Mutating a nanobody against a Larkinella lipocalin-like protein

The target is a lipocalin-like protein from Larkinella: MKKVLIFLFALVTLAACKKDTEKAEEVTPKDPAAAIAGAYNVTSFSYEVNGESVVTYNKLPVTEDGVTVSAIANIEKTSEGKVSLVLLLKATGEQDQELDLGEYVAKADGSDYGIYSENGSQLAEIKSGKLDFQASGTSDGETVEIRFTGKK

The starting binder is a nanobody, with both chains numbered sequentially: EVQLVESGGGLVQPGGSLRLSCAASGFTFSIILMSWVRQAPGKGLEWIGRIFLGIATNYNPSLKSLVTISRDNSKNTLYLQMNSLRAEDTATYYCATLALEGPGFKIMTYWGQGTTVTVSS

Structure prediction before any mutation:
């Protein structure tokens, strides 16, 4: 028969894989978590408290006075449809700083993707490999907002 | 259990210097922001300054010339260096953190018990 289908059947439909999965012959959508996982080079970053900038990098990486500042947003699949997001900030001569932003739900939106909290609020979108993240929270009357963009 | 413990307070003469420490422990998620806040007797809270991830520091403009905030990430300890102290700097000094708590972008603020600084001749 047609050898062109060998890997398609090996990946998607193998009859053994279908025993308990009645929909196995239908091409299922790719797991959104797997689709978006990877390292994104951060291209902008901002952090605000009550609307006032604490840190703003309109472009990353940036070099000033011999110090290069850069960042990576690491998205890792933790389970089906779930990802963790860790922001790694780097500066010449300094130890890397990690910000663990936690675990989120990944969902497809057509050819694009979104990252959502458990309560359904959208914190990020990924369009054509470009990540746009924005999250805010309020505690004791202080509102914190973190925003960054990145690309694979 | 989340704990913030301030130390280093005490009696100091006008013009003197003092370094306060805040040791943070028991956090299971990232600490986003660490802050120093003070309360003089009979007064409201006055924000001193904050540090984001050990890399960006923001100060109350009226106090900027008197204080320096730093953080030792290896010990998870926040410091407040105060110089040229005056009687009006007499206050209880609190450490506060803003941390992610639980799944999602949920933030919580934690406060220490405070350490008292008295500037008196």
């Amino acid at each position: 028969m047609k050898k062109v289908l060998i890997f398609l059947f090996a990946l998607v439909t193998l009859a053994a894989c279908k025993k308990d999965t009645e929909k196995a012959e239908e091409v299922t959508p790719k797991d959104p978590a797997a689709a978006i996982a990877g390292a994104y080079n951060v291209t902008s970053f901002s952090y605000e408290v009550n609307g006032e900038s604490v840190v703003t990098y309109n472009k990353l990486p940036v070099t000033e006075d011999g110090v290069t500042v850069s960042a990576i947003a690491n998205i890792e699949k933790t389970s089906e449809g779930k990802v963790s997001l860790v922001l790694l900030l780097k500066a010449t001569g300094e130890q890397d700083q990690e910000l663990d932003l936690g675990e989120y739900v990944a969902k497809a939106d057509g050819s694009d993707y979104g990252i959502y909290s458990e309560n359904g609020s959208q914190l990020a979108e990924i369009k054509s490999g470009k990540l746009d993240f924005q999250a805010s929270g309020t505690s004791d009357g202080e509102t914190v907002e973190i925003r960054f963009t990145g690309k694979k | 259990e989340v704990q913030l413990v301030e130390s280093g307070g005490g009696l100091v003469q006008p013009g003197g210097s003092l370094r306060l420490s805040c040791a943070a422990s028991g956090f299971t998620f990232s600490i986003i922001l660490m802050s120093w806040v003070r309360q003089a007797p009979g007064k409201g809270l006055e924000w001193i300054g904050r540090i984001f991830l050990g890399i960006a520091t923001n100060y109350n403009p009226s106090l900027k010339s008197l204080v320096t905030i730093s953080r030792d990430n290896s010990k998870n300890t926040l410091y407040l260096q105060m110089n040229s102290l005056r009687a009006e700097d007499t206050a209880t000094y609190y450490c506060a953190t803003l941390a992610l708590e639980g799944p999602g972008f949920k933030i919580m603020t934690y406060w220490g018990q405070g350490t008292t600084v008295t500037v008196s001749s």

All structures and binding outcomes here are computed predictions, and experiments might show otherwise.

Will the target be bound less tightly after the binder mutations S30G and L33W? Yes, less tightly, the prediction says. In the parent, here the starting design, these CDR1 residues both reach the target: S30 touches target L99 and hydrogen-bonds to the target D100 backbone, while L33 rests against target Y47. The candidate cannot be placed reliably, so the cause is uncertain. The parent stays.

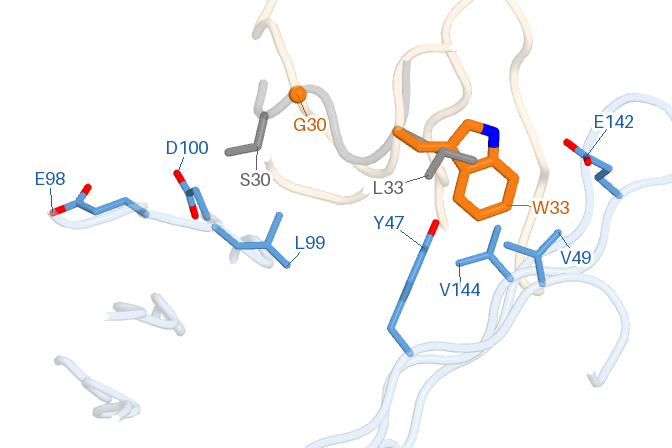
L33W and S30G overlaid on the parent's pose near target Y47, L99 and D100, with old side chains gray, new ones orange and target residues blue. In every panel, a dashed line is a polar contact in that particular model; some don't hold up in repeat predictions, and the text doesn't count them.

Would a candidate with L33W and I55S be preferred over the parent? No, the parent is predicted to bind better. Serine removes the hydrophobic bulk that CDR2 residue I55 sets against target Q97. Again no trustworthy pose emerges, but the shared L33W suggests that tryptophan is too large beside target Y47.

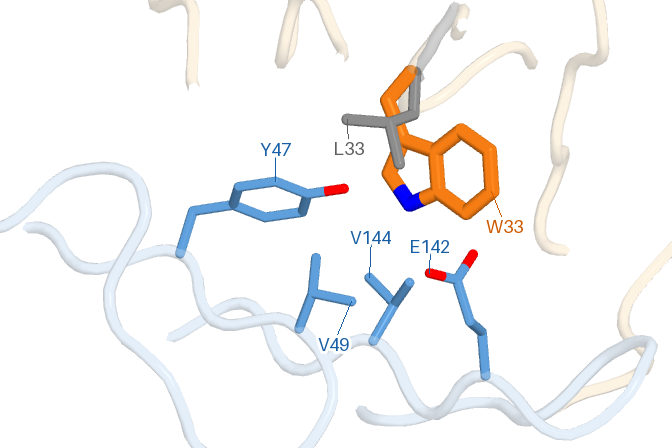
L33W overlaid on the parent's pose near target Y47, V49, E142 and V144.

Do S30G and I55V make the binder stick better? No, predicted binding stays roughly where it was, and neither is kept. G30 bonds to target D100 backbone to backbone, which needs no side chain. V55 retains target Q97 and adds target L89. Tolerance of glycine here strengthens the suspicion against L33W.

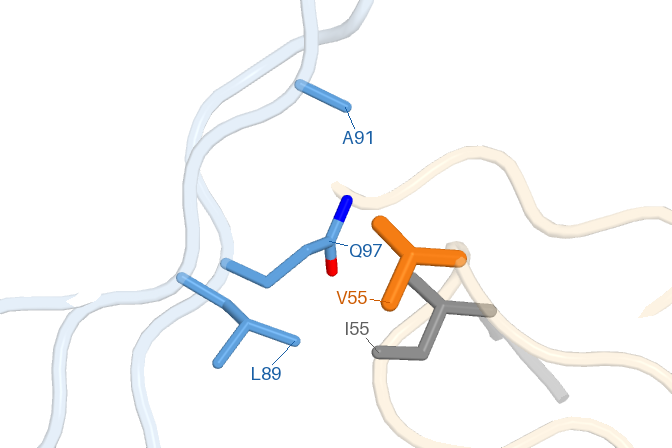
I55V beside target L89, A91 and Q97.

Is the candidate with K106R and T109K a stronger or weaker binder than the parent? Neither, it is modelled about on par, so the parent stays. In CDR3, position 106 has no lasting target contact either way. K109 keeps threonine's backbone hydrogen bond to target S139 but loses the side-chain one. It forms a salt bridge with target E142 as binder R50 loses its own, perhaps an even trade.

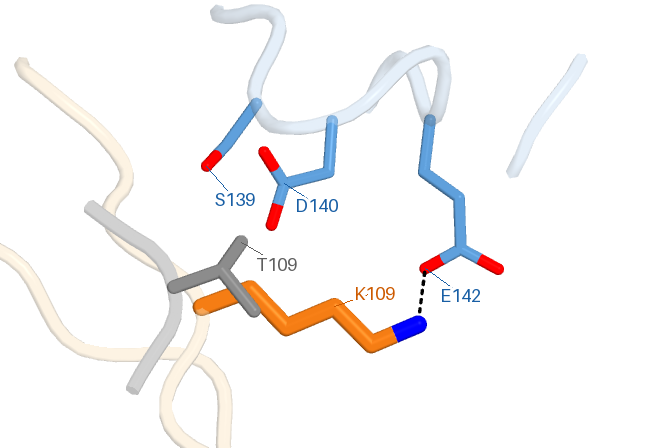
T109K beside target S139, D140 and E142.

How would binding shift if the binder took on G54N and P103G? It is predicted to strengthen, and this candidate becomes the parent. Neither original residue holds the target steadily. Now the N54 amide hydrogen-bonds to target E94, and G103 grazes target G102 and E103, although binder R50 loses its salt bridge. The new bond or a more flexible CDR3 could be responsible, but their effects cannot be separated.

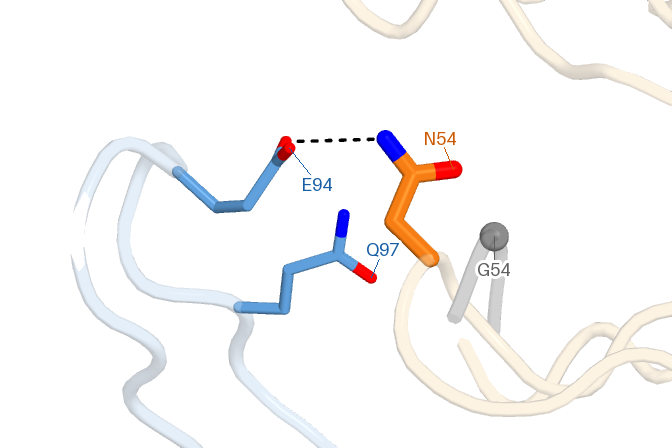
G54N beside target E94 and Q97.

Will the target be held less tightly after S30N and N58I? No, about equally tightly in the prediction, and neither is kept. Position 30 only skims the target before and after. I58 preserves asparagine's contact with target V54 and adds target E52. Binder R50 regains its bridge to target E142, so that bridge alone seems not to decide the outcome.

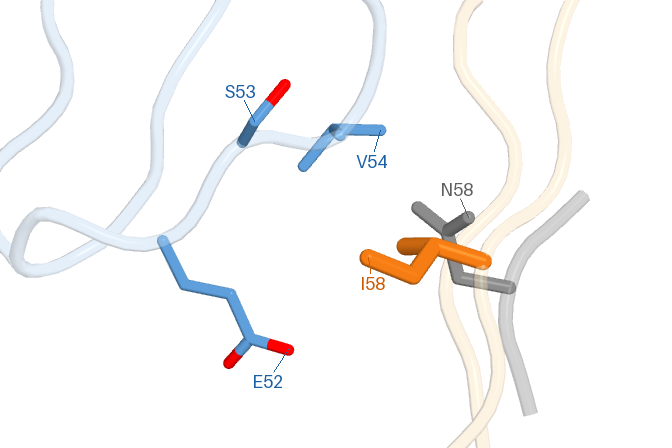
N58I beside target E52, S53 and V54.

Would I31F with G104Y be preferred over the parent for engaging the target? No, neither design is expected to bind better, so the parent stays. F31 just reaches target L99, where isoleucine had no steady partner. Position 104 goes from brushing target E103 and Y104 to lying against target E118 and N119, polar residues that may offer an aromatic ring little reward.

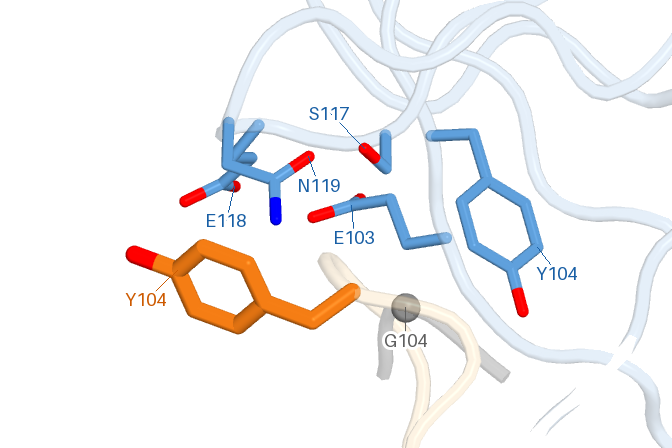
G104Y near target E103, Y104, E118 and N119.

Do N54V and G102S improve the binder's grip? No, computed binding hardly moves, and both are dropped. Valine gives up the hydrogen bond to target E94, but nestles against target E94 and Q97 and bonds to the latter through its backbone, which may compensate. Binder position 102 loses only a faint contact.

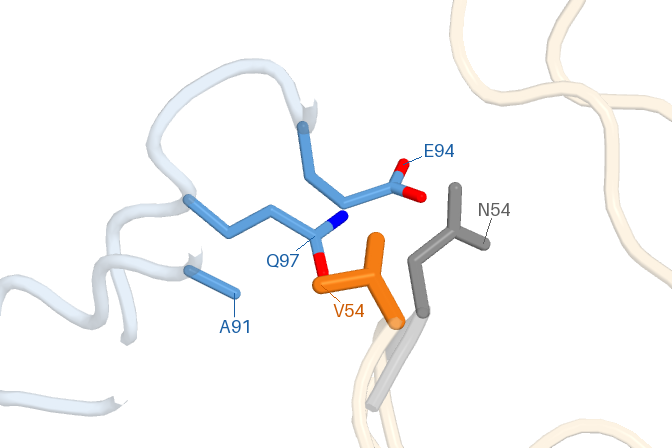
N54V beside target A91, E94 and Q97.

Is the candidate with L33Q and M34E stronger or weaker than the parent? Far stronger by prediction, and it becomes the new parent. Leucine only leaned on target Y47. Glutamine keeps that contact and hydrogen-bonds to both target Y47 and E142, while the salt bridge from binder R50 to target E142 returns. An amide plausibly suits this neighboring hydroxyl and carboxylate better than a hydrocarbon does. Position 34 has no stable target contact in either form, though M34E could contribute indirectly.

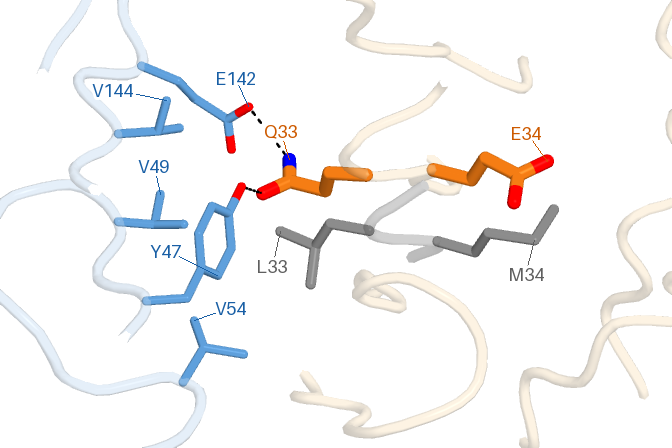
L33Q and M34E with target Y47, V49 and E142.

How would binding change with R50M and F52G? It would likely weaken greatly, according to the model. In the parent, R50 touches target V49 and pairs with target E142, while F52 sits against target F45, Y47 and V55. G52 holds nothing, and the binder adopts another pose, with M50 against target D100 and G102. Removing the charge and the ring together probably unmoors CDR2.

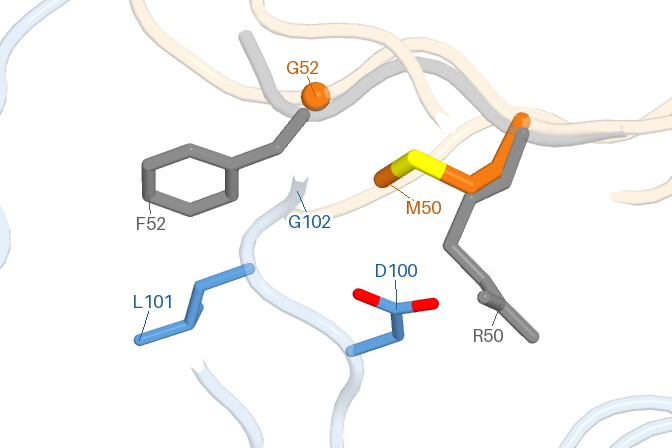
R50M and F52G near target D100, L101 and G102, with the parent overlaid on the candidate's pose.

Will the target be bound less tightly after Q33L and T109D? Yes, the predicted loss is large. Leucine still meets target Y47 but cannot make glutamine's hydrogen bonds, and the binder's R50 bridge disappears. D109 keeps only the backbone bond to target S139 and puts negative charge near target D140. Lost bonds and repulsion may both contribute.

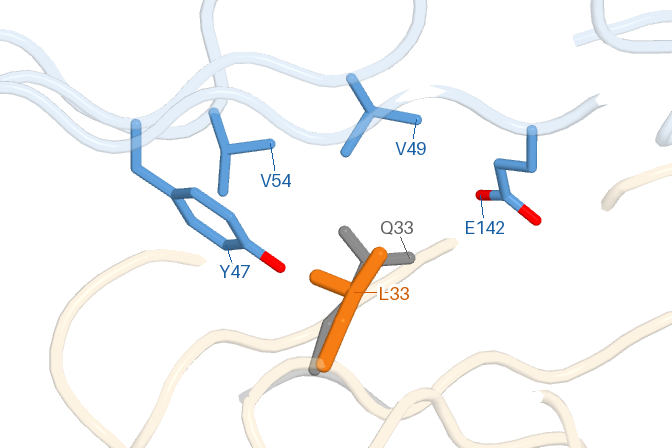
Q33L near target Y47, V49 and E142, with the parent overlaid on the candidate's pose.

Would a candidate carrying I55L and F105Y be preferred over the parent? No, the parent is predicted to bind far better. Its I55 touches target L89, and its F105 lies on a largely hydrophobic patch of target A135, S136, V144 and I146. A tyrosine hydroxyl might be costly to bury there, but the candidate has no dependable pose to show this, and I55L may share the blame.

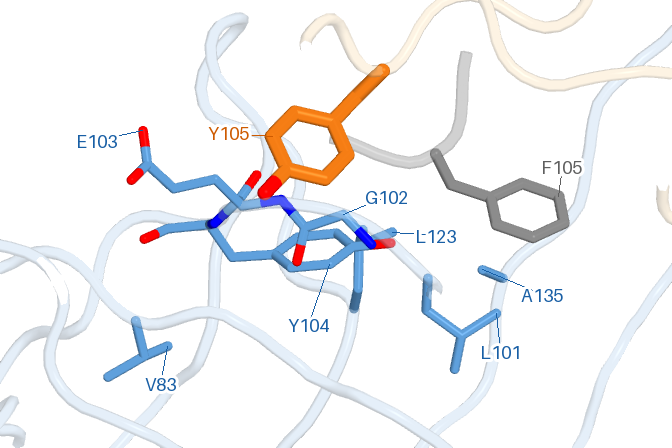
F105Y overlaid on the parent's pose near target L101, Y104, L123 and A135.

Do N54G and M108T help the binder stick? No, modelled binding is about unchanged, and the parent stays. In this parent N54 has already lost its bond to target E94 and merely grazes target Q97, so glycine probably sacrifices little. Position 108 only brushes target S139 with either side chain.

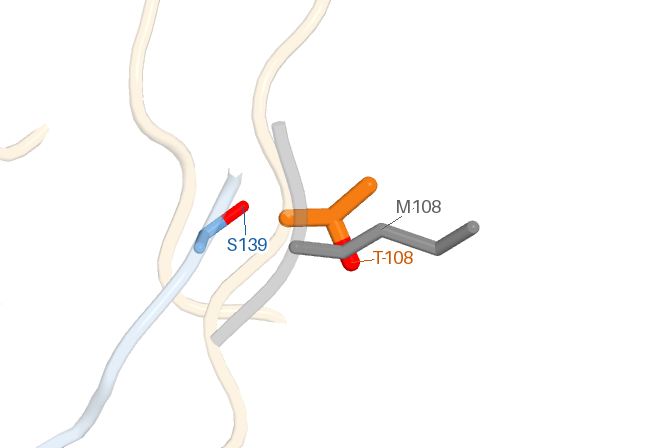
M108T beside target S139.

Do Q33L and G103L give a stronger or weaker binder than the parent? A much weaker one is predicted. L103 turns glancing contacts with target E103 and E118 into closer packing, but L33 forfeits the hydrogen bonds to target Y47 and E142, and binder R50 again loses its bridge. Two large losses sharing Q33L point to the glutamine's importance, although neither isolates it.

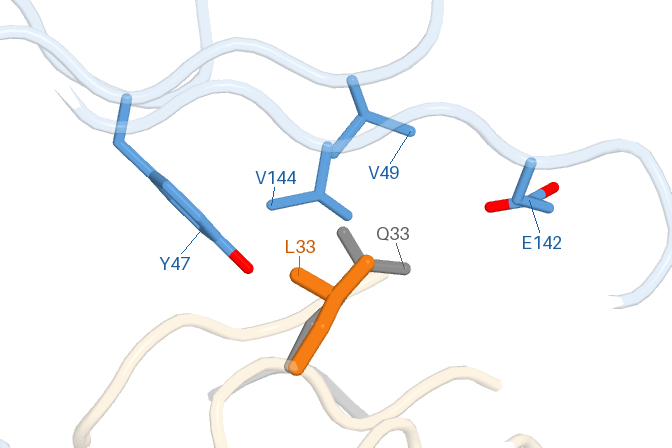
Q33L beside target Y47, V49, E142 and V144.

How would binding shift if the binder took on F105E and T109E? It is expected to weaken sharply. E105 leaves phenylalanine's hydrophobic patch and hydrogen-bonds to target N119. E109 still bonds to target S139 but brings its charge close to target D140 and E142. Lost hydrophobic packing and repulsion between acids are both plausible causes.

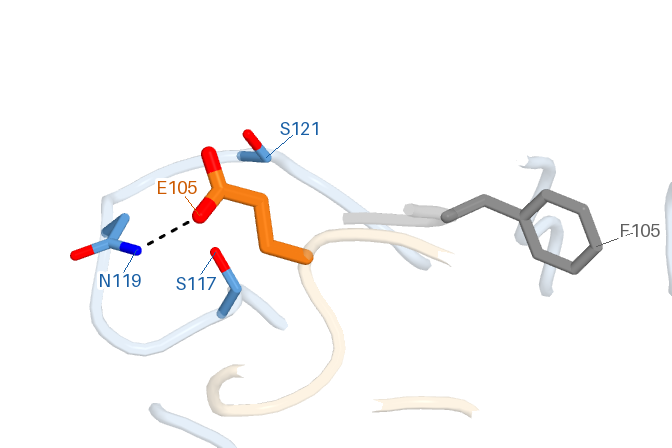
F105E near target S117, N119 and S121, with the parent overlaid on the candidate's pose.

The best design carries L33Q, M34E, G54N and P103G, and is predicted to bind far better than the start: EVQLVESGGGLVQPGGSLRLSCAASGFTFSIIQESWVRQAPGKGLEWIGRIFLNIATNYNPSLKSLVTISRDNSKNTLYLQMNSLRAEDTATYYCATLALEGGGFKIMTYWGQGTTVTVSS

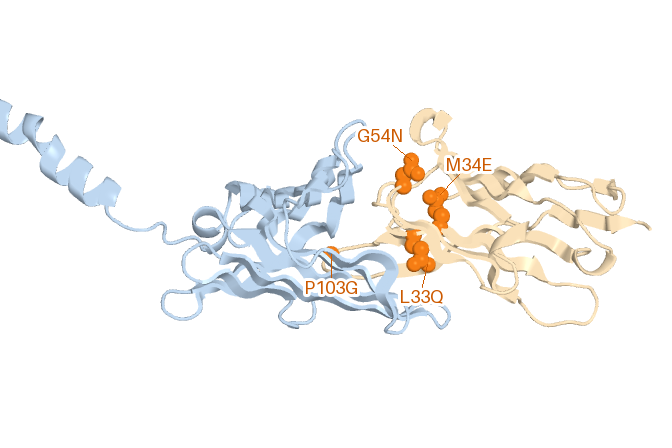
The final complex, with the target pale blue, the binder pale orange and side chains that differ from the start as orange spheres.

The predictions favor a binder that covers the target's hydrophobic strand residues and supplies partners for the polar groups beside them. Binder F52 lies against target F45, Y47 and V55, and binder F105 against target A135, V144 and I146, with binder L53, I55 and L100 adding aliphatic contacts. At binder position 33 they favor glutamine, linking target Y47 and E142, with binder R50 supplying a positive charge nearby. Binder T109 suits the hydrogen bonds to target S139, and lysine appears tolerated there. Binder positions 30, 31, 54, 58, 102, 104, 106 and 108 seem more forgiving.

Because the mutations come in pairs, what to avoid is inferred. The predictions disfavor leucine or tryptophan at binder position 33, tyrosine or glutamate at 105, removing R50 and F52 together, and an acidic side chain at 109, next to the target's D140 and E142.